The binder covers a mostly helical surface of a pathogenicity island protein from Flavobacteriaceae. Histidines and hydrophobic side chains line this patch, alongside acidic residues from both its helices and the adjoining loops.

Target sequence: MYKITAKDIKQFLFNEDNGFLIKYHTMDGIDLVLLDKLYDILEELKMDWKYKENVPKDILHYLMTVVPGLYHDLELYKDDEETYYIYNELIYNLSIAIEMCLNPDINDPHYNTPLKELGD

Starting sequence of the 90-residue minibinder: MKKITKAMRLRIADVIVYIISYFFGKDLTPLKEKLATSGSTTVTEFLEEVEEEVDKIIDSDEELSPSEKERKKKIVKKALKALEKVFQSR

The two are predicted to dock like this:
């Protein structure tokens, strides 16, 4: 069974040509296709971790940089008011998804809610 | 020629250091300190100084191939062009 590695996540976020965070920080915005793929990555990690007491430190490191990284440069998008508002919502919803990806309580009534639907 | 403020200098430095921290596993405090004491007086002049200092750091990395160095420099240049556009319009 394929298992997502820290290298896979690093490449997804920081690939020099089309990394999710690289595009954002170079003012190409939040790529919605890549955002959807990020949600798929989070779903697989959540599945892999469902009964685990511990998670890999290196993967956790990369996940924990995503939301702070997006907020860090959000001000650079401020001149486009519509984009700024939309990005605030997307980042907030992603923060909820990452938190639930790490949720240890499998009896949480929202545990099986798809991560991209949690902000609905 | 747009004059650069202290706030703009700090913000530009923050963005660039943040981006390149994922390229390098080393302390970027010397870069931050050099940029904080910059004598540049315009946005364009400061961004040229930033590019020069970052290029030196990239070039000094013995673990990077020539093609990897070039790709990282392109990312930095793209980021700096975007920042110039943002801060020239403010």
């Amino acid at each position: 069974m394929y298992k997502i590695t820290a290298k896979d996540i690093k490449q997804f976020l920081f690939n020099e040509d089309n990394g999710f965070l690289i595009k954002y920080h170079t003012m190409d915005g939040i790529d919605l296709v890549l955002l959807d793929k990020l949600y798929d990555i989070l779903e697989e990690l959540k599945m892999d971790w469902k009964y685990k007491e511990n998670v890999p430190k290196d993967i956790l490191h990369y996940l924990m940089t995503v939301v702070p990284g997006l907020y860090h440069d959000l001000e650079l998008y401020k001149d486009d008011e519509e984009t700024y508002y939309i990005y605030n919502e997307l980042i907030y919803n992603l923060s909820i998804a990452i938190e639930m990806c790490l949720n240890p309580d499998i009896n949480d009534p929202h545990y099986n809610t798809p991560l991209k639907e949690l902000g609905d | 020629m747009k004059k650069i403020t202290k706030a703009m200098r700090l913000r530009i430095a923050d963005v660039i250091v943040y981006i390149i921290s994922y390229f390098f596993g080393k302390d970027l405090t010397p870069l931050k300190e050099k940029l904080a004491t910059s004598g540049s007086t315009t946005v364009t002049e400061f961004l040229e100084e930033v590019e020069e200092e970052v290029d030196k750091i990239i070039d000094s990395d013995e673990e990077l191939s020539p093609s990897e160095k070039e790709r990282k420099k392109k990312i930095v240049k793209k980021a700096l062009k975007a920042l110039e556009k943002v801060f020239q319009s403010r």

Every structure and every effect on binding described here is computed rather than measured.

From helix 1 of the starting binder, Arg11 pairs with target Asp73 and Glu75, Tyr18 lies against His25, Gly69 and His72, and Tyr22 meets Phe14 and Thr65. From helix 4, Lys72 and Lys78 pair with target Glu16 and Asp28, respectively, while Ala82 touches Met27, and Leu83 and Phe87 cover Leu76. The binder's terminal Arg90 reaches target Glu75 and Asp79. Each mutant is built on, and compared with, the best design so far, called the baseline.

Applied to the baseline, Tyr22Met + Lys78His + Arg90Thr is predicted to strongly disfavor binding. The swaps remove the hydroxyl that bonds to target Thr65 and the positive charges paired with Asp28, Glu75 and Asp79. The mutant cannot be placed reliably on the target, so its new contacts are unknown, and the loss cannot be assigned to one swap.

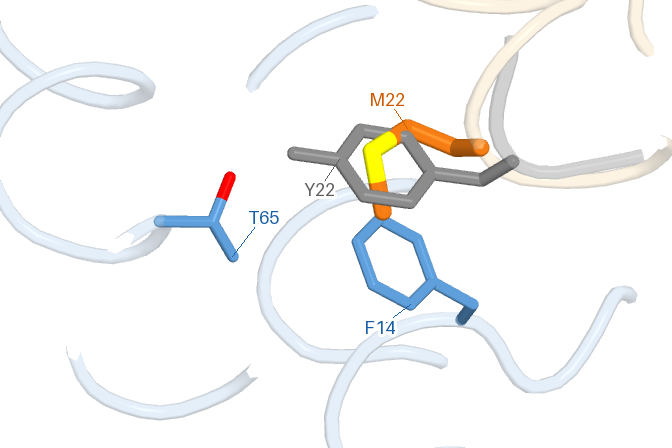
Tyr22Met overlaid on the earlier design's pose near target Phe14 and Thr65, with the old side chain gray, the new one orange and target residues blue. Dashes in these pictures mark polar contacts in a single prediction; the text follows the consensus of the predictions, so the two can differ.

On this prediction, Ile4Val + Ile75Val would make binding much stronger. Binder position 4 lies in a loop and has no lasting contact with the target in either form. On helix 4, Val75 keeps the contact with target Glu16 and adds Ile22. Valine is one carbon shorter than isoleucine and may let the helix settle closer, although the two swaps are not separated. Both enter the baseline.

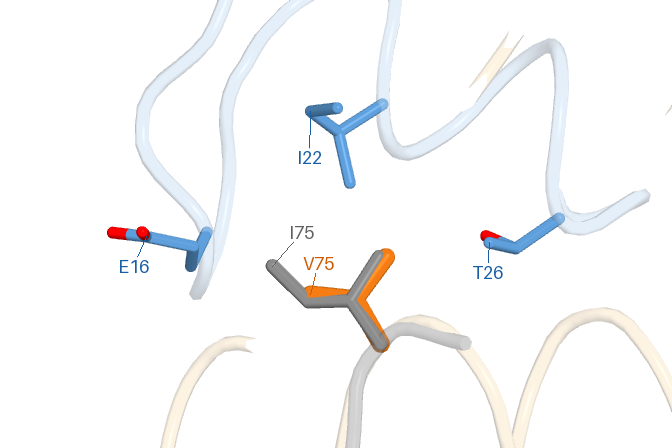
Ile75Val with target Glu16, Ile22 and Thr26.

The computed result for Phe23Tyr + Asp55Asn is weaker binding. On helix 1, Phe23 rests against target Glu16, whereas Tyr23 lies among Phe14, Leu21, Ile22 and His25, hydrogen bonding to His25 and the Leu21 backbone. Binder position 55, on helix 3, stays out of the interface. The richer contacts do not explain the decline, and the baseline stands.

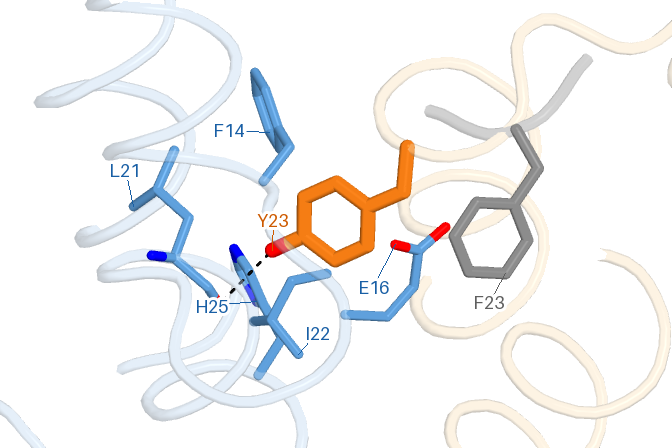
Phe23Tyr with target Phe14, Glu16, Leu21, Ile22 and His25.

The Asp14Ser + Phe23Tyr + Glu48Asp mutant is expected to bind far more weakly than the baseline. Beforehand, binder Asp14 grazes target His72, Phe23 meets Glu16, and Glu48 is outside the interface. No dependable bound structure emerges afterward. Tyr23 is shared with the previous mutant, which casts suspicion on it without isolating it.

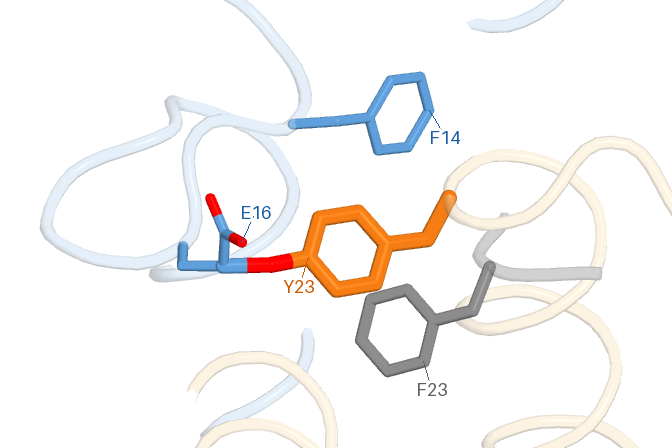
Phe23Tyr with target Phe14 and Glu16.

The Val43Ile + Lys78Arg pair enhances predicted affinity. Binder Arg78 keeps the contact with target Thr26 but trades the Asp28 salt bridge for a hydrogen bond to the Glu16 backbone. Arginine's longer reach and broad hydrogen-bonding head plausibly suit that site. Ile43, on helix 3, does not engage the target but could contribute through the binder's fold. Both swaps are carried forward.

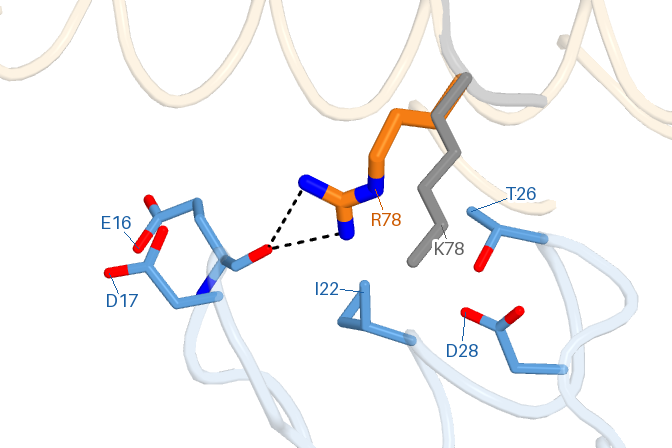
Lys78Arg with target Glu16, Asp17, Ile22, Thr26 and Asp28.

For Arg11Gln + Asp14Ser + Val86Leu, the direction of modelled binding is sharply downward. Gln11 touches target Leu76 but lacks arginine's salt bridge to Glu75 and hydrogen bond to the His72 backbone. Ser14 bonds to His72, as Asp14 does in this baseline. Leu86 presses against target Leu76 while binder Phe87 loses its hold there, and Arg90 shifts its backbone hydrogen bond from Glu75 to Leu76. Lost charge pairing and crowding around Leu76 are both plausible causes.

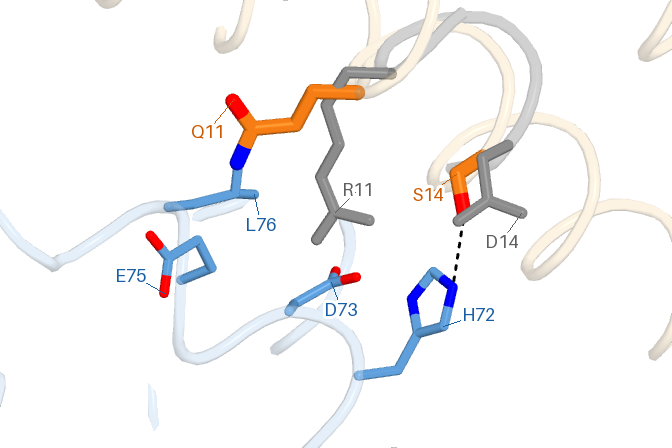
Arg11Gln and Asp14Ser with target His72, Asp73, Glu75 and Leu76.

Introduced into the baseline, Phe23Tyr + Arg90Gln heavily disfavors predicted binding. Binder Phe23 contacts target Glu16 and Ile22 at this stage, and Arg90 bridges Glu75 and Asp79 despite the like charge of the target's own Lys78 nearby. Neutral glutamine cannot form those salt bridges, which may contribute, but the mutant's position on the target is unresolved.

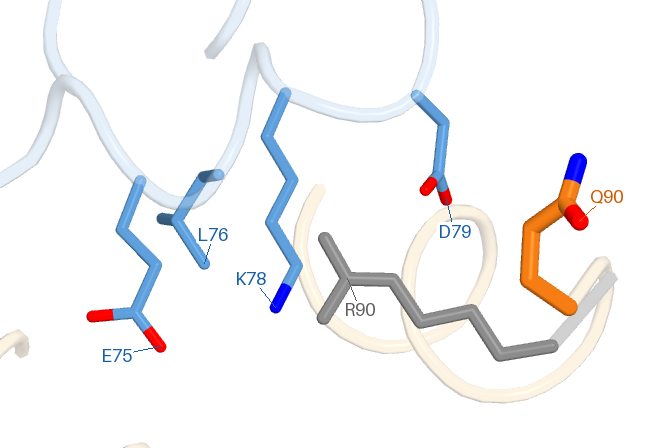
Arg90Gln with target Glu75, Leu76, Lys78 and Asp79.

As modelled, Lys72His + Arg90Asn would make binding weaker. His72 replaces the salt bridge to target Glu16 with a hydrogen bond. The short Asn90 gives up Glu75 and only brushes Asp79, and binder Phe87 leaves target Leu76. These acidic sites appear to prefer long, positively charged partners to merely polar ones.

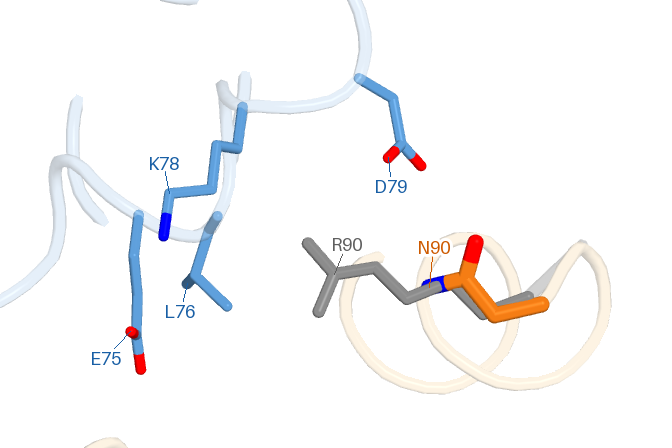
Arg90Asn with target Glu75, Leu76, Lys78 and Asp79.

Computation for Asp14Ser + Val86Leu gives much weaker binding. In the baseline, Asp14 hydrogen bonds to target His72, and Val86 skims Met27, Leu76 and Asp79. The mutant has no trustworthy placement to show what changes. Still, this pair is unfavorable even with binder Arg11 intact, so Arg11Gln need not account for the earlier triple mutant's loss.

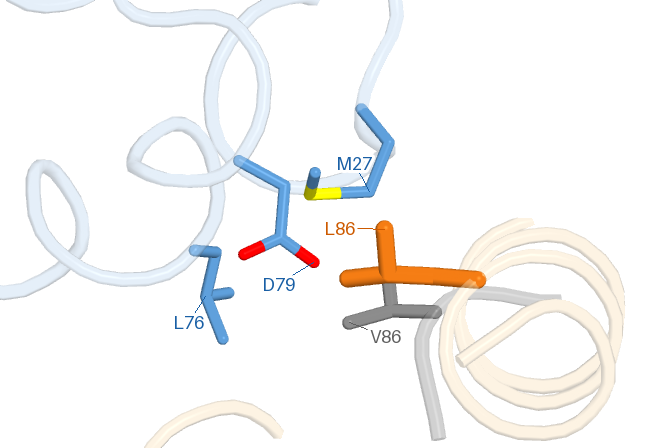
Val86Leu with target Met27, Leu76 and Asp79.

The Arg11Gln + Phe23Tyr mutant is predicted to show far weaker binding than the baseline. Gln11 again touches target Leu76 in place of the bonds to His72 and Glu75. Tyr23 makes only glancing contact with Phe14, Glu16 and Ile22, and neighboring binder Tyr22 loses its packing and hydrogen bond with target His25. Helix 1 thus seems to loosen at both ends of its contact surface.

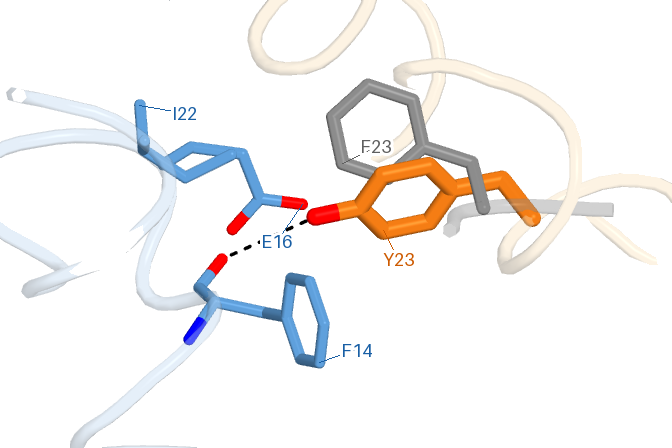
Phe23Tyr with target Phe14, Glu16 and Ile22.

The Tyr18Leu + Arg90Asp combination greatly reduces computed affinity. The ring of binder Tyr18 spans target His25, Gly69 and His72, and the residue hydrogen bonds to the Gly69 backbone. Leucine has neither ring nor hydroxyl, while Asp90 would bring a negative charge toward target Glu75 and Asp79. Either could be costly, though the bound geometry is too uncertain to tell.

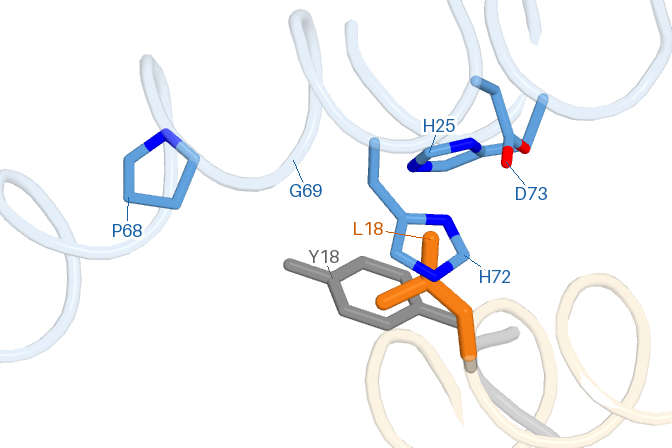
Tyr18Leu overlaid on the earlier design's pose, with target His25, Pro68, Gly69, His72 and Asp73.

With Arg11Asn + Tyr18Leu, predicted binding moves steeply downward. No credible complex is obtained, even though binder Arg90 is retained. Asparagine is short and uncharged, so the likely explanation is loss of the salt bridge to target Glu75 together with tyrosine's fit over Gly69, where the lack of a side chain leaves room for a flat ring.

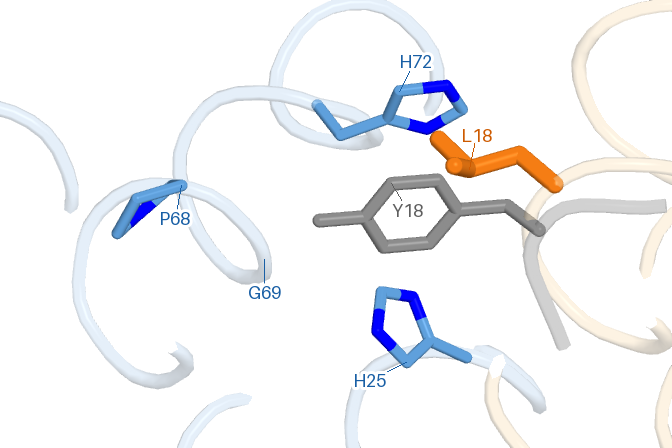
Tyr18Leu overlaid on the earlier design's pose, with target His25, Pro68, Gly69 and His72.

Applied to the baseline, Arg11Lys + Leu83Lys strongly disfavors modelled binding. Lys11 preserves the charge facing target Glu75 but may not reproduce arginine's bond to the His72 backbone. Lys83 puts a charge where leucine meets the hydrophobic target Leu76, and burying an unpaired charge is generally expensive. Both readings are tentative because the mutant has no well-defined binding arrangement.

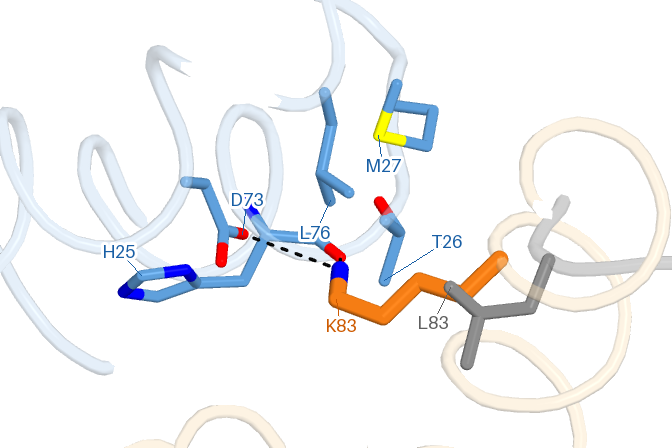
Leu83Lys with target His25, Thr26, Met27, Asp73 and Leu76.

On this prediction, Met1Ser + Ile58Leu + Asp61Ala would make binding stronger. Binder positions 1 and 61 lie in loops and position 58 in helix 3, and none contacts the target consistently before or after. The contacts therefore leave the gain unexplained, though an effect on the binder's fold is possible. All three swaps join the baseline.

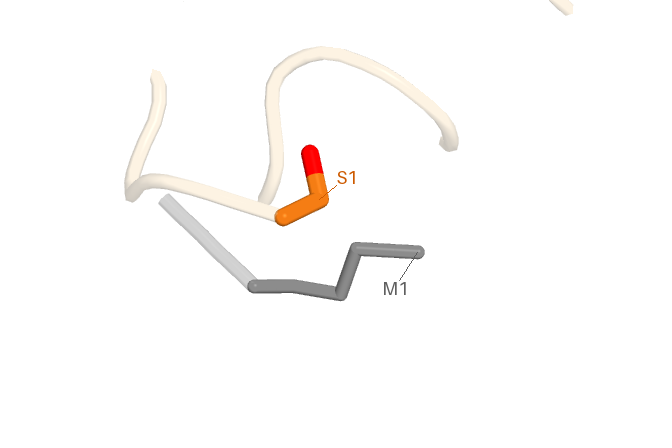
Met1Ser, with no target residue near enough to be drawn.

The computed outcome for Arg11Gln + Asp14Ser is weaker binding. Gln11 exchanges the salt bridge to target Glu75 for contact with Leu76. Ser14 hydrogen bonds to target His72, which Asp14 only grazes in the current baseline. The new neutral contacts apparently do not compensate for the lost charge pair.

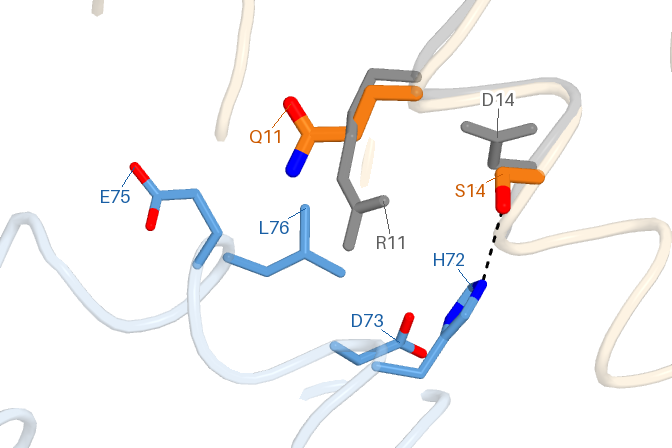
Arg11Gln and Asp14Ser beside target His72, Asp73, Glu75 and Leu76.

The Tyr22Asn + Arg90Gln mutant is expected to bind much more weakly than the baseline. Binder Tyr22 now nestles against target Phe14, Leu21 and His25 and hydrogen bonds to His25. Asparagine is probably too small and polar to cover that patch, and Gln90 removes the charge facing Glu75 and Asp79. Where the mutant would sit remains unclear.

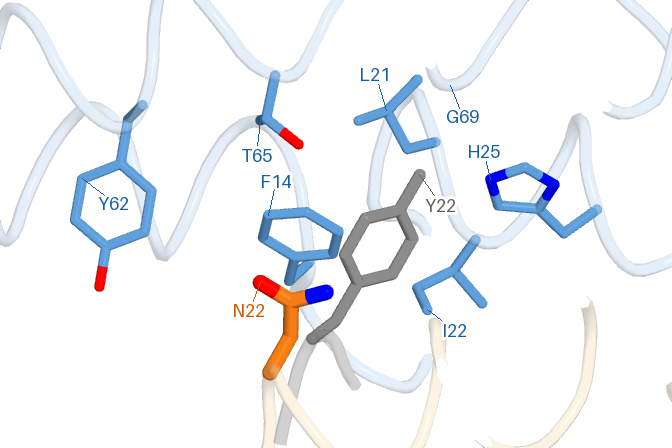
Tyr22Asn with target Phe14, Leu21, Ile22, His25, Tyr62, Thr65 and Gly69.

The Lys72Asp + Arg90Ala pair sharply reduces predicted affinity. Neither new side chain holds on to the target, so their predecessors' salt bridges to Glu16, Glu75 and Asp79 disappear. Binder Val15 and Phe87 also lose target Leu76. Binder Lys74 gains a salt bridge to Asp17 and Ala82 reaches Thr26, but these seem to be poor substitutes.

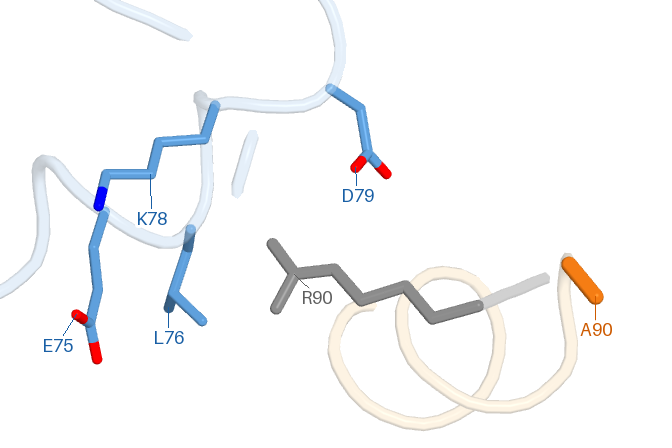
Arg90Ala with target Glu75, Leu76, Lys78 and Asp79.

For Arg11Leu + Tyr18Ala + Ala82Tyr, computed binding shifts far downward. The swaps remove a charge paired with target Glu75, delete the ring over Gly69, and add bulk where alanine already touches Met27. A cavity at binder position 18 and crowding at 82 are conceivable, but no reliable structure confirms either.

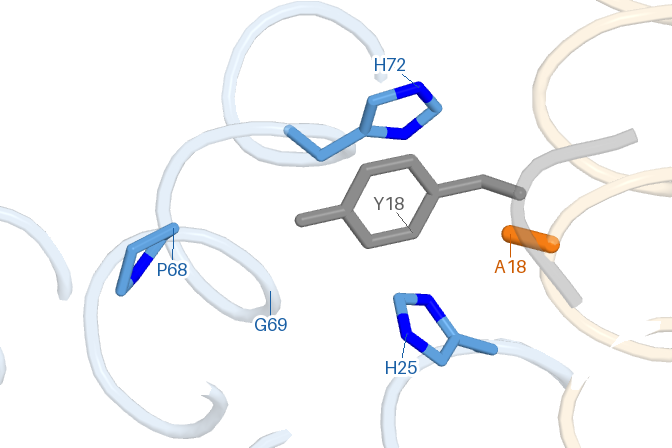
Tyr18Ala with target His25, Pro68, Gly69 and His72.

Added to the baseline, Ala82Gly + Arg90Gln is predicted to disfavor binding. Gly82 scarcely reaches target Met27, and Gln90 offers a hydrogen bond to Asp79 in place of arginine's salt bridges. Binder Ala79 and Leu83 pick up target Thr26 and Met27, but Arg11 loses Glu75 and Val15 loses Leu76. Glycine may also loosen helix 4. The decline is milder than for Tyr22Asn + Arg90Gln on the same baseline, suggesting that Tyr22 matters in its own right.

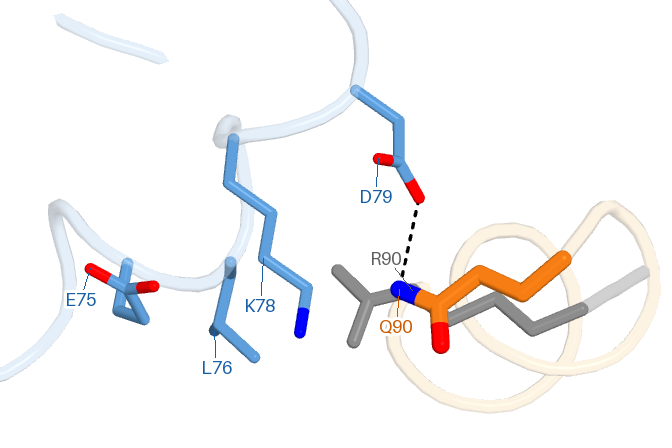
Arg90Gln beside target Glu75, Leu76, Lys78 and Asp79.

The best design overall carries Met1Ser + Ile4Val + Val43Ile + Ile58Leu + Asp61Ala + Ile75Val + Lys78Arg. It is predicted to bind far better than the starting design, and its interface is modelled with confidence.

Final sequence: SKKVTKAMRLRIADVIVYIISYFFGKDLTPLKEKLATSGSTTITEFLEEVEEEVDKILDSAEELSPSEKERKKKVVKRALKALEKVFQSR

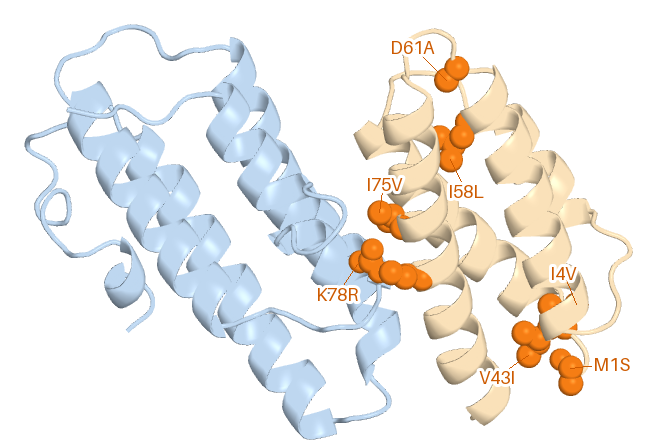
The whole final complex, with the target pale blue, the binder pale orange and side chains that differ from the start as orange spheres.

The predictions favor a binder that covers the target's histidines and hydrophobic residues and meets the surrounding acids with positive charge. On helix 1, this means the aromatic, hydrogen-bonding Tyr18 over target Gly69 and His72, and Tyr22 against Phe14, Leu21 and His25, with binder Ile19 also on His25. Hydrophobic Val15, Leu83 and Phe87 gather around target Leu76. Small side chains appear to suit binder position 75, where valine meets Glu16 and Ile22, and position 82, where alanine meets Met27. Binder Arg11 pairs with target Glu75, Arg90 with Glu75 and Asp79, and Arg71 and Lys72 with Glu16, whose backbone also bonds to binder Arg78.

Because every mutant combines swaps, these preferences for single positions are inferences. Predicted gains come from conservative swaps on helix 4 and changes outside the interface. The predictions argue against neutralizing or reversing the charges at binder positions 11, 72 and 90, replacing the rings at 18 and 22, or putting a charge at 83. Mutants containing Ser14, Tyr23 or Leu86, or glycine or tyrosine at 82, also consistently fare worse, even where they gain contacts.